Target: Protein HGH1 homolog from Sordariomycetes (possibly a single domain of it).

Target sequence: MPTELEELVGFIADPKPEIRALATEHLIPYSTSQPDIFKVESYKPVKNLKLLIRDNPKIAEHVITILINLAADRDVLEILATDDKFLDEILRQIIVSKRIHYSVPMS

Starting nanobody, numbered sequentially along the chain: DVQLQESGGGSVQAGGSLTLSCTASGLDYVLYRLGWYRQAPGKERELIATISARGNTDYKDSVQGRFIITRDNTGDNTKSTVTLQMNRLKPEDTAVYYCNTRNIVTGAETWGQGTRVTVSS

Folding the sequences together gives this model.
Amino acid sequence: MPTELEELVGFIADPKPEIRALATEHLIPYSTSQPDIFKVESYKPVKNLKLLIRDNPKIAEHVITILINLAADRDVLEILATDDKFLDEILRQIIVSKRIHYSVPMS
Amino acid sequence: DVQLQESGGGSVQAGGSLTLSCTASGLDYVLYRLGWYRQAPGKERELIATISARGNTDYKDSVQGRFIITRDNTGDNTKSTVTLQMNRLKPEDTAVYYCNTRNIVTGAETWGQGTRVTVSS
Repeated sequence: MPTELEELVGFIADPKPEIRALATEHLIPYSTSQPDIFKVESYKPVKNLKLLIRDNPKIAEHVITILINLAADRDVLEILATDDKFLDEILRQIIVSKRIHYSVPMS
Repeated sequence: DVQLQESGGGSVQAGGSLTLSCTASGLDYVLYRLGWYRQAPGKERELIATISARGNTDYKDSVQGRFIITRDNTGDNTKSTVTLQMNRLKPEDTAVYYCNTRNIVTGAETWGQGTRVTVSS
């Protein structure tokens, strides 16, 4: 049976962006304190979070924060670190979320 | 601020049915577990049924199978309606029934004003 926090994790995939924003915002502390709630259903929450880095900027910022925190977990780190397309997309989203600083190109 | 509007209640003979309704507003429904408590005269308030944002229910043993809690989160994201269908009512179900919300992150609770239910033998 899912816990209340595991139910909240399920809302990260909700079709309504305002629901995804609420869920991802409130899940940030638990990405440090209770990473196991993100490993349910064969890491389905982690897989969903990877897709959400392309979401609205507010949601993407929450999602990137969650994924950074989860990367302290070795199992999640392996999933994230072996996905080159995901890593490229993270860099792209960092640039977008900063609203085009006079940033130095990355080579 | 969460606001609660309760309705339903009244008097019924044993064996009868009643439906209680509670509309919670001013909340982000995914963060809240909703429920019903009751308080008989001279007794402490007791939890009788709760329902999560995703529809998972929990019942006090003495009402299991007789009471049905349901929740409707349709409409806008700031409202949720919880309903308690009470069947096969017994005199010991006589109490004031309270709607409750609980924020699953902070633990903060909000209570309705109470709805009187009287079951005559």

All structures and binding outcomes here come from a structure prediction model, and none has been measured in the laboratory.

## Variant 1: V105L

Q: What does V105L, in the binder's CDR3, do to the starting design?

A: Predicted affinity rises, and V105L is carried forward. Valine packs against the target's H26, while leucine keeps that contact and also reaches the target's Y30. The extra carbon probably lets it cover more of these two rings.

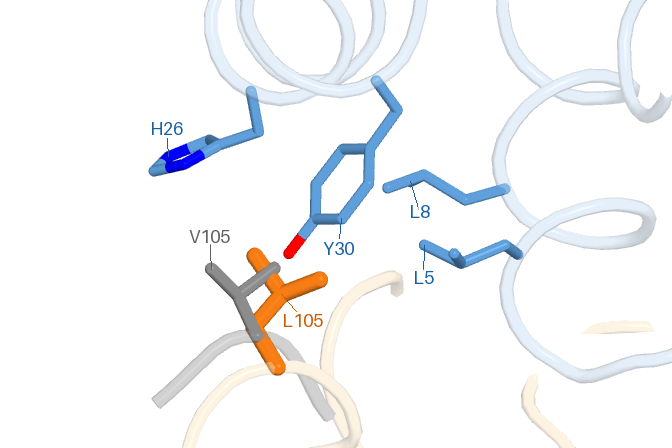
V105L near target L5, L8, H26 and Y30, with the old side chain in gray, the new one in orange and target residues in blue. Throughout, dashed lines are the polar contacts of just the one model drawn; the description keeps to bonds found in a majority of the models.

## Variant 2: V30K

Q: How does V30K in CDR1 compare with the best design so far?

A: It is strongly disfavored by the calculation and is dropped. Valine rests on the target's F11 and I19, but with lysine the model finds no reliable binding arrangement. A charge is probably costly to bury against these nonpolar side chains.

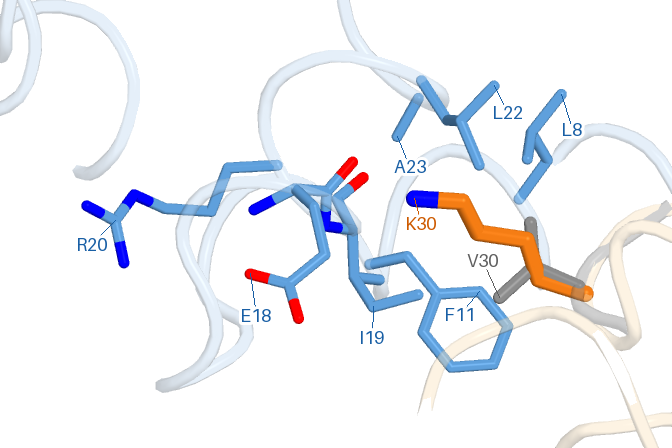
V30K laid onto the earlier design's pose, near target L8, F11, I19, L22 and A23.

## Variant 3: V30I

Q: What happens with V30I at the same position?

A: This substitution is predicted to strengthen binding greatly, and it joins V105L in the best design so far. Isoleucine retains the contacts with target F11 and I19 and adds L8, L22 and A23. It keeps valine's branched shape, and its added carbon appears to fill a hydrophobic pocket between the target's helices.

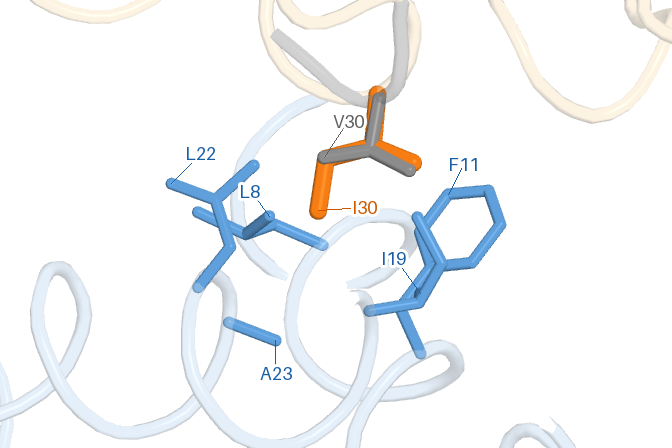
V30I among target L8, F11, I19, L22 and A23.

## Variant 4: R54S

Q: What is the effect of R54S in CDR2?

A: Predicted affinity is about the same, so arginine stays. It lies against the target's E7, G10 and F11. Serine loses G10 but still touches F11 and hydrogen-bonds to E7, while the binder's Y29 loses contact with F11. The new hydrogen bond may offset the lost packing.

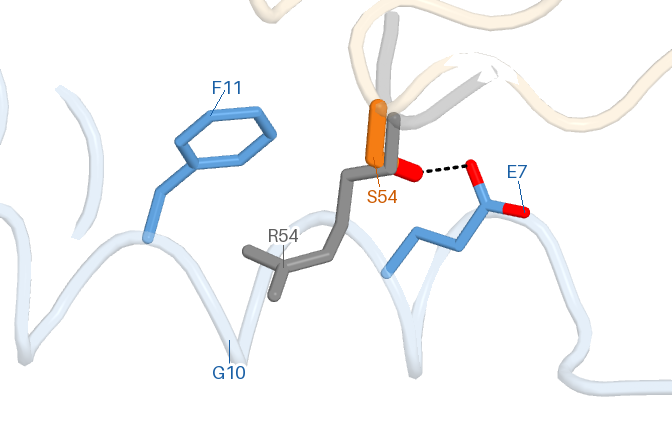
R54S beside target E7, G10 and F11.

## Variant 5: S52R

Q: How does the design respond to S52R, also in CDR2?

A: The calculation shows no real preference, and serine is retained. Arginine trades serine's hydrogen bond to target E7 for one to the backbone of P2, and lies along E4 and E7. Elsewhere, binder N56 loses its packing on E7, and framework residue N77 its hydrogen bond to target K16. Gains and losses seem to cancel.

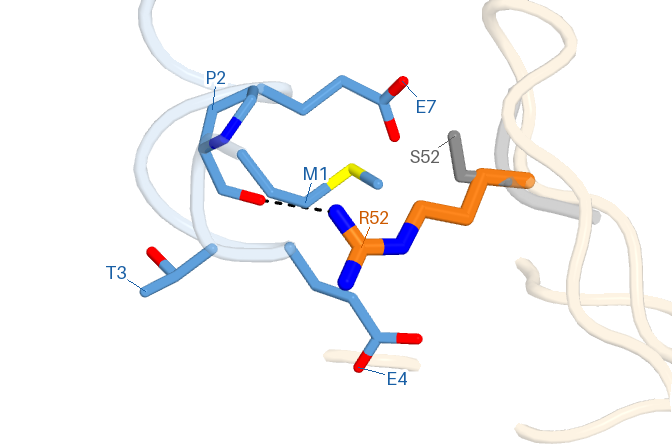
S52R near target M1, P2, E4 and E7.

## Variant 6: R54Y+I104K

Q: What comes of R54Y+I104K, in CDR2 and CDR3 respectively?

A: Predicted affinity falls sharply, and both are discarded. Beforehand, R54 contacts target E7, G10 and F11, and I104 packs against target E4. Afterward, there is no trustworthy model of the complex. A rigid ring may fit poorly at 54, or lysine may spoil the packing at 104, but this variant cannot separate the two.

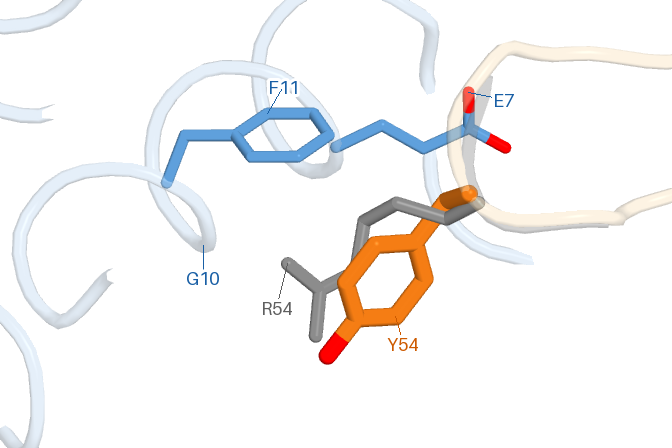
R54Y beside target E7, G10 and F11.

## Variant 7: L31F+A53I

Q: How does L31F+A53I, spanning CDR1 and CDR2, fare?

A: The pair is favored by the calculation, and both enter the best design so far. Binder F31 keeps leucine's contacts with target L8 and H26 and adds L22. Binder I53 extends from target F11 alone to E7 and L8 as well. The backbone of binder R54 gains a hydrogen bond to E7, though N56 stops packing there. Fuller coverage of the hydrophobic surface is a plausible cause, but neither substitution can be credited alone.

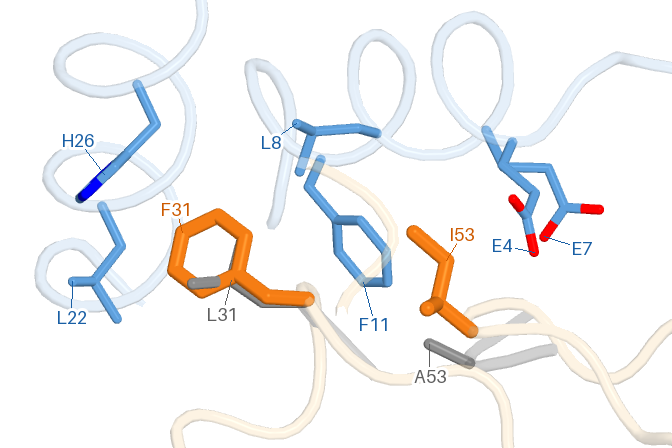
L31F+A53I with target E7, L8, F11, L22 and H26.

## Variant 8: I30Y

Q: What does I30Y do in the binder's CDR1?

A: It is predicted to weaken binding severely, so isoleucine stays. Where isoleucine nestles among target L8, F11, I19, L22 and A23, tyrosine only grazes F11 and K16, and the binder shifts. Its F31 moves from L8 toward F11 and I19, its R33 meets target M1, and its D28 and Y29 lose L22 and F11 respectively. The pocket seems too small for tyrosine.

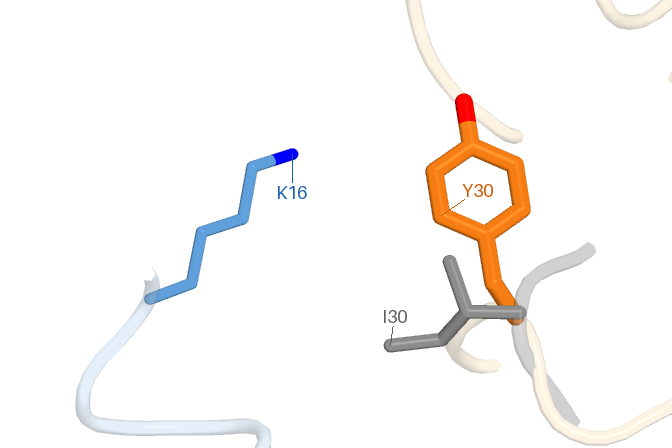
I30Y near target K16, with the old binder laid onto the new pose.

## Variant 9: N56R

Q: What follows from N56R in CDR2?

A: Predicted binding is essentially unchanged, and the substitution is not kept. Asparagine touches target M1 and hydrogen-bonds to E7. Arginine also touches M1, forms a salt bridge with E7 and hydrogen-bonds to the backbone of P2. These polar contacts may barely repay the cost of shedding water and immobilizing a long side chain.

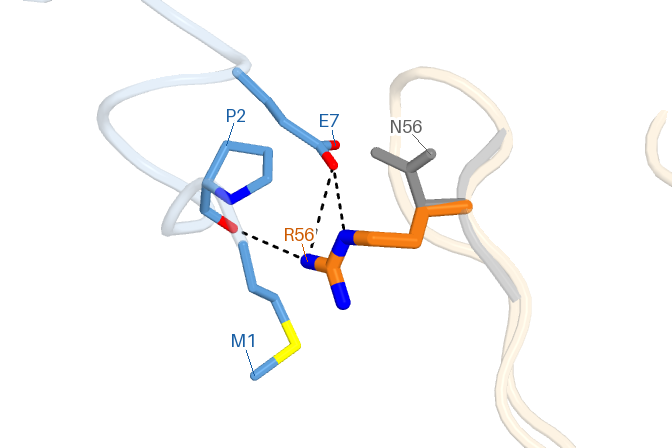
N56R with target M1, P2 and E7.

## Variant 10: R54K

Q: How does R54K in CDR2 compare?

A: It is neither favored nor disfavored by the calculation, so R54 remains. Lysine reproduces arginine's packing on target E7, G10 and F11 and its backbone hydrogen bond to E7, and binder I53 gains a similar bond. Together with R54S, this suggests that arginine itself is not essential here.

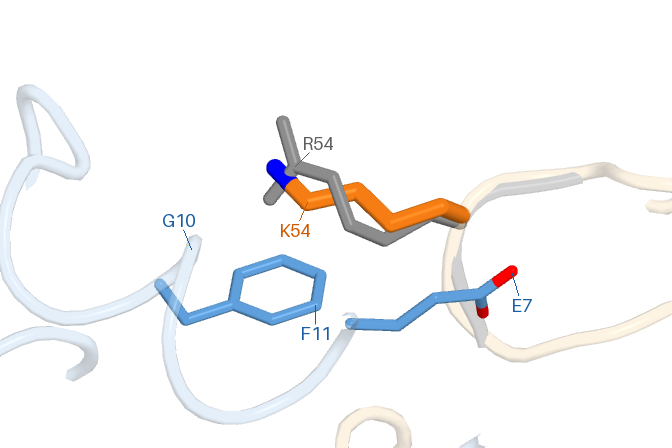
R54K beside target E7, G10 and F11.

## Variant 11: R102D

Q: What is the result of R102D in CDR3?

A: Predicted affinity falls steeply, and arginine is kept. R102 forms a salt bridge with the target's E4, whereas aspartate makes no lasting contact with the target. Binder R33 pairs with E4 instead, without rescuing the design. The reversal removes an attraction and probably adds repulsion between two acidic groups.

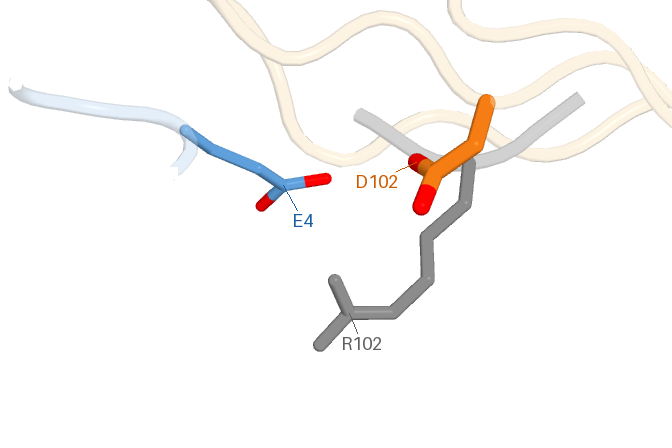
R102D near target E4.

## Variant 12: R33Y

Q: What happens with R33Y in CDR1?

A: The calculation strongly disfavors it, and it is set aside. In the best design so far, R33 only brushes target E4, yet tyrosine leaves the model without a dependable pose. So slight a contact does not explain the result. The positive charge may matter near this acidic patch, or the ring may crowd its neighbors.

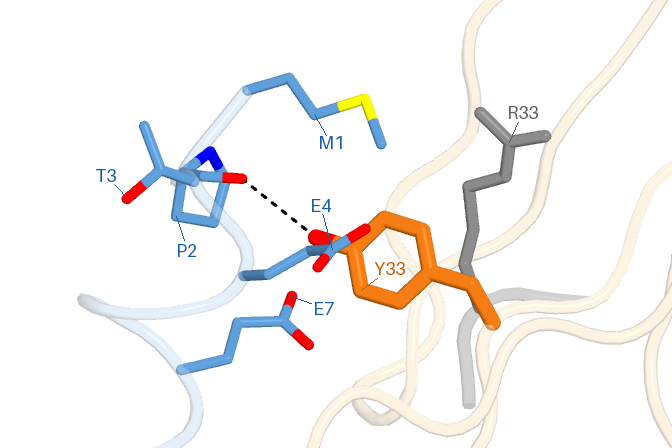
R33Y near target M1, P2, E4 and E7.

## Variant 13: I53V

Q: How does I53V in CDR2 affect the design?

A: Predicted affinity holds roughly level, and isoleucine is retained. Valine still meets target E7 and F11 but no longer reaches L8. Elsewhere in the binder, I104 picks up L8, R33 forms a salt bridge with E4, and I30 loses target L22. Either branched side chain appears adequate at 53.

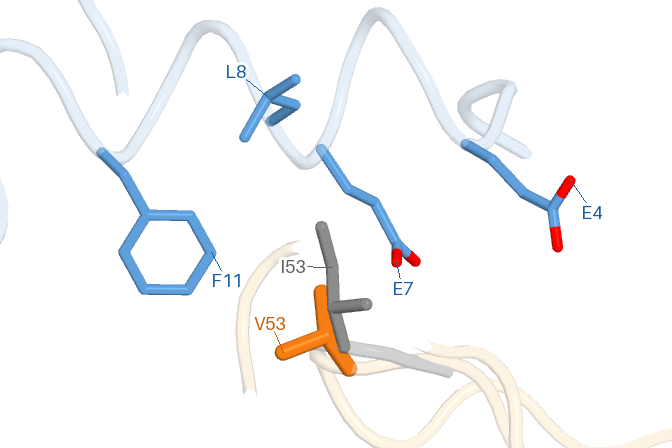
I53V with target E4, E7, L8 and F11.

## Variant 14: Y29I

Q: What does Y29I in CDR1 bring?

A: Binding is predicted to weaken greatly, so tyrosine stays. It packs against the target's F11, whereas isoleucine finds no stable partner, although binder R54 gains a hydrogen bond to the backbone of target G10. The F11 contact also disappears with R54S at no evident cost, so the ring may have another role, such as supporting the loop's shape.

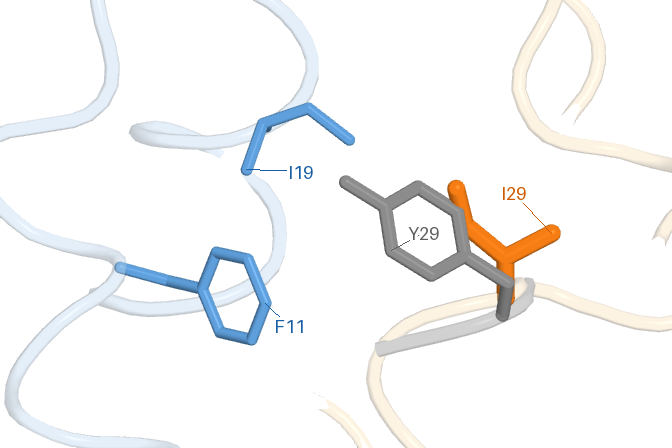
Y29I near target F11 and I19.

## Variant 15: I104L

Q: How does I104L in CDR3 fare?

A: Predicted affinity drops heavily, and the substitution is not adopted. Isoleucine packs against target E4, while the leucine variant yields no convincing complex. The contacts do not explain such a difference between isomers, though branching close to the backbone may help shape CDR3. Sensitivity here could also account for R54Y+I104K, but that is unproven.

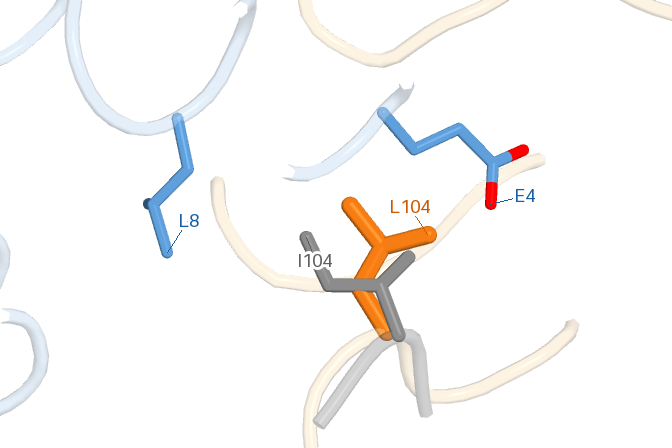
I104L near target E4 and L8.

## Variant 16: S52R+L105M

Q: What does S52R+L105M, in CDR2 and CDR3, do?

A: The pair leaves predicted affinity about where it was, and neither is kept. In place of serine's hydrogen bond to target E7, binder R52 forms a salt bridge with it, touches M1 and E4, and hydrogen-bonds to the backbone of P2. Binder M105 adds target L8 to leucine's contacts with H26 and Y30. The binder's R33 also pairs with E4 and its I104 reaches L8, but its R54 loses the backbone bond to E7. The added contacts may be offset by the cost of ordering two flexible side chains.

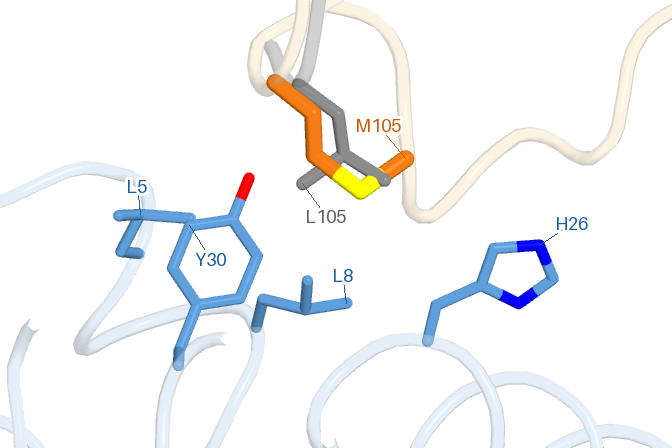
L105M with target L5, L8, H26 and Y30.

## The final design

The best design overall is variant 7, which carries V30I+L31F+A53I+V105L. It has a confidently modelled interface and is predicted to bind far more strongly than the starting nanobody.

Final sequence: DVQLQESGGGSVQAGGSLTLSCTASGLDYIFYRLGWYRQAPGKERELIATISIRGNTDYKDSVQGRFIITRDNTGDNTKSTVTLQMNRLKPEDTAVYYCNTRNILTGAETWGQGTRVTVSS

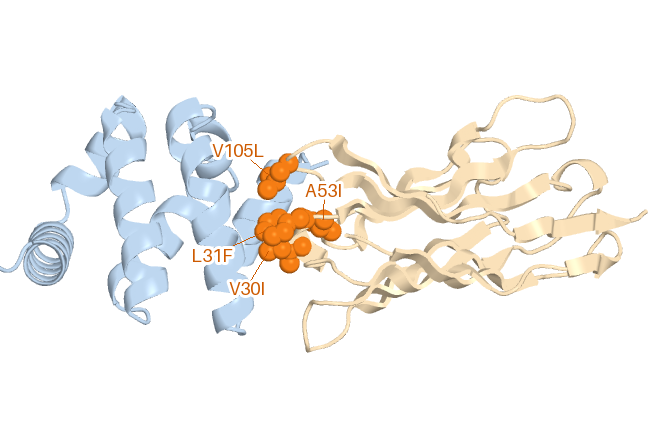
The whole final complex, with the target in pale blue, the binder in pale orange and the side chains that differ from the start as orange spheres.

## What the target wants from a binder

The predictions favor close nonpolar packing on the target's helical face formed by L8, F11, I19, L22 and A23. Binder position 30 sits at its center and does best with isoleucine among the residues tried. Around it, the calculation prefers to keep tyrosine at 29, and favors phenylalanine at 31 together with a branched residue at 53. At 105, leucine is preferred to valine and spans target H26 and Y30.

Near the target's E4, the predictions favor keeping arginine at binder positions 102 and 33 and isoleucine at 104. Binder positions 52, 54 and 56, around target E7, accept the polar alternatives tried, but adding arginines there brings no predicted gain.

The changes to avoid, according to the calculation, are a charge or a large ring at 30, an acid at 102, tyrosine at 33, and isoleucine at 29. Even the conservative swap to leucine at 104 is strongly disfavored.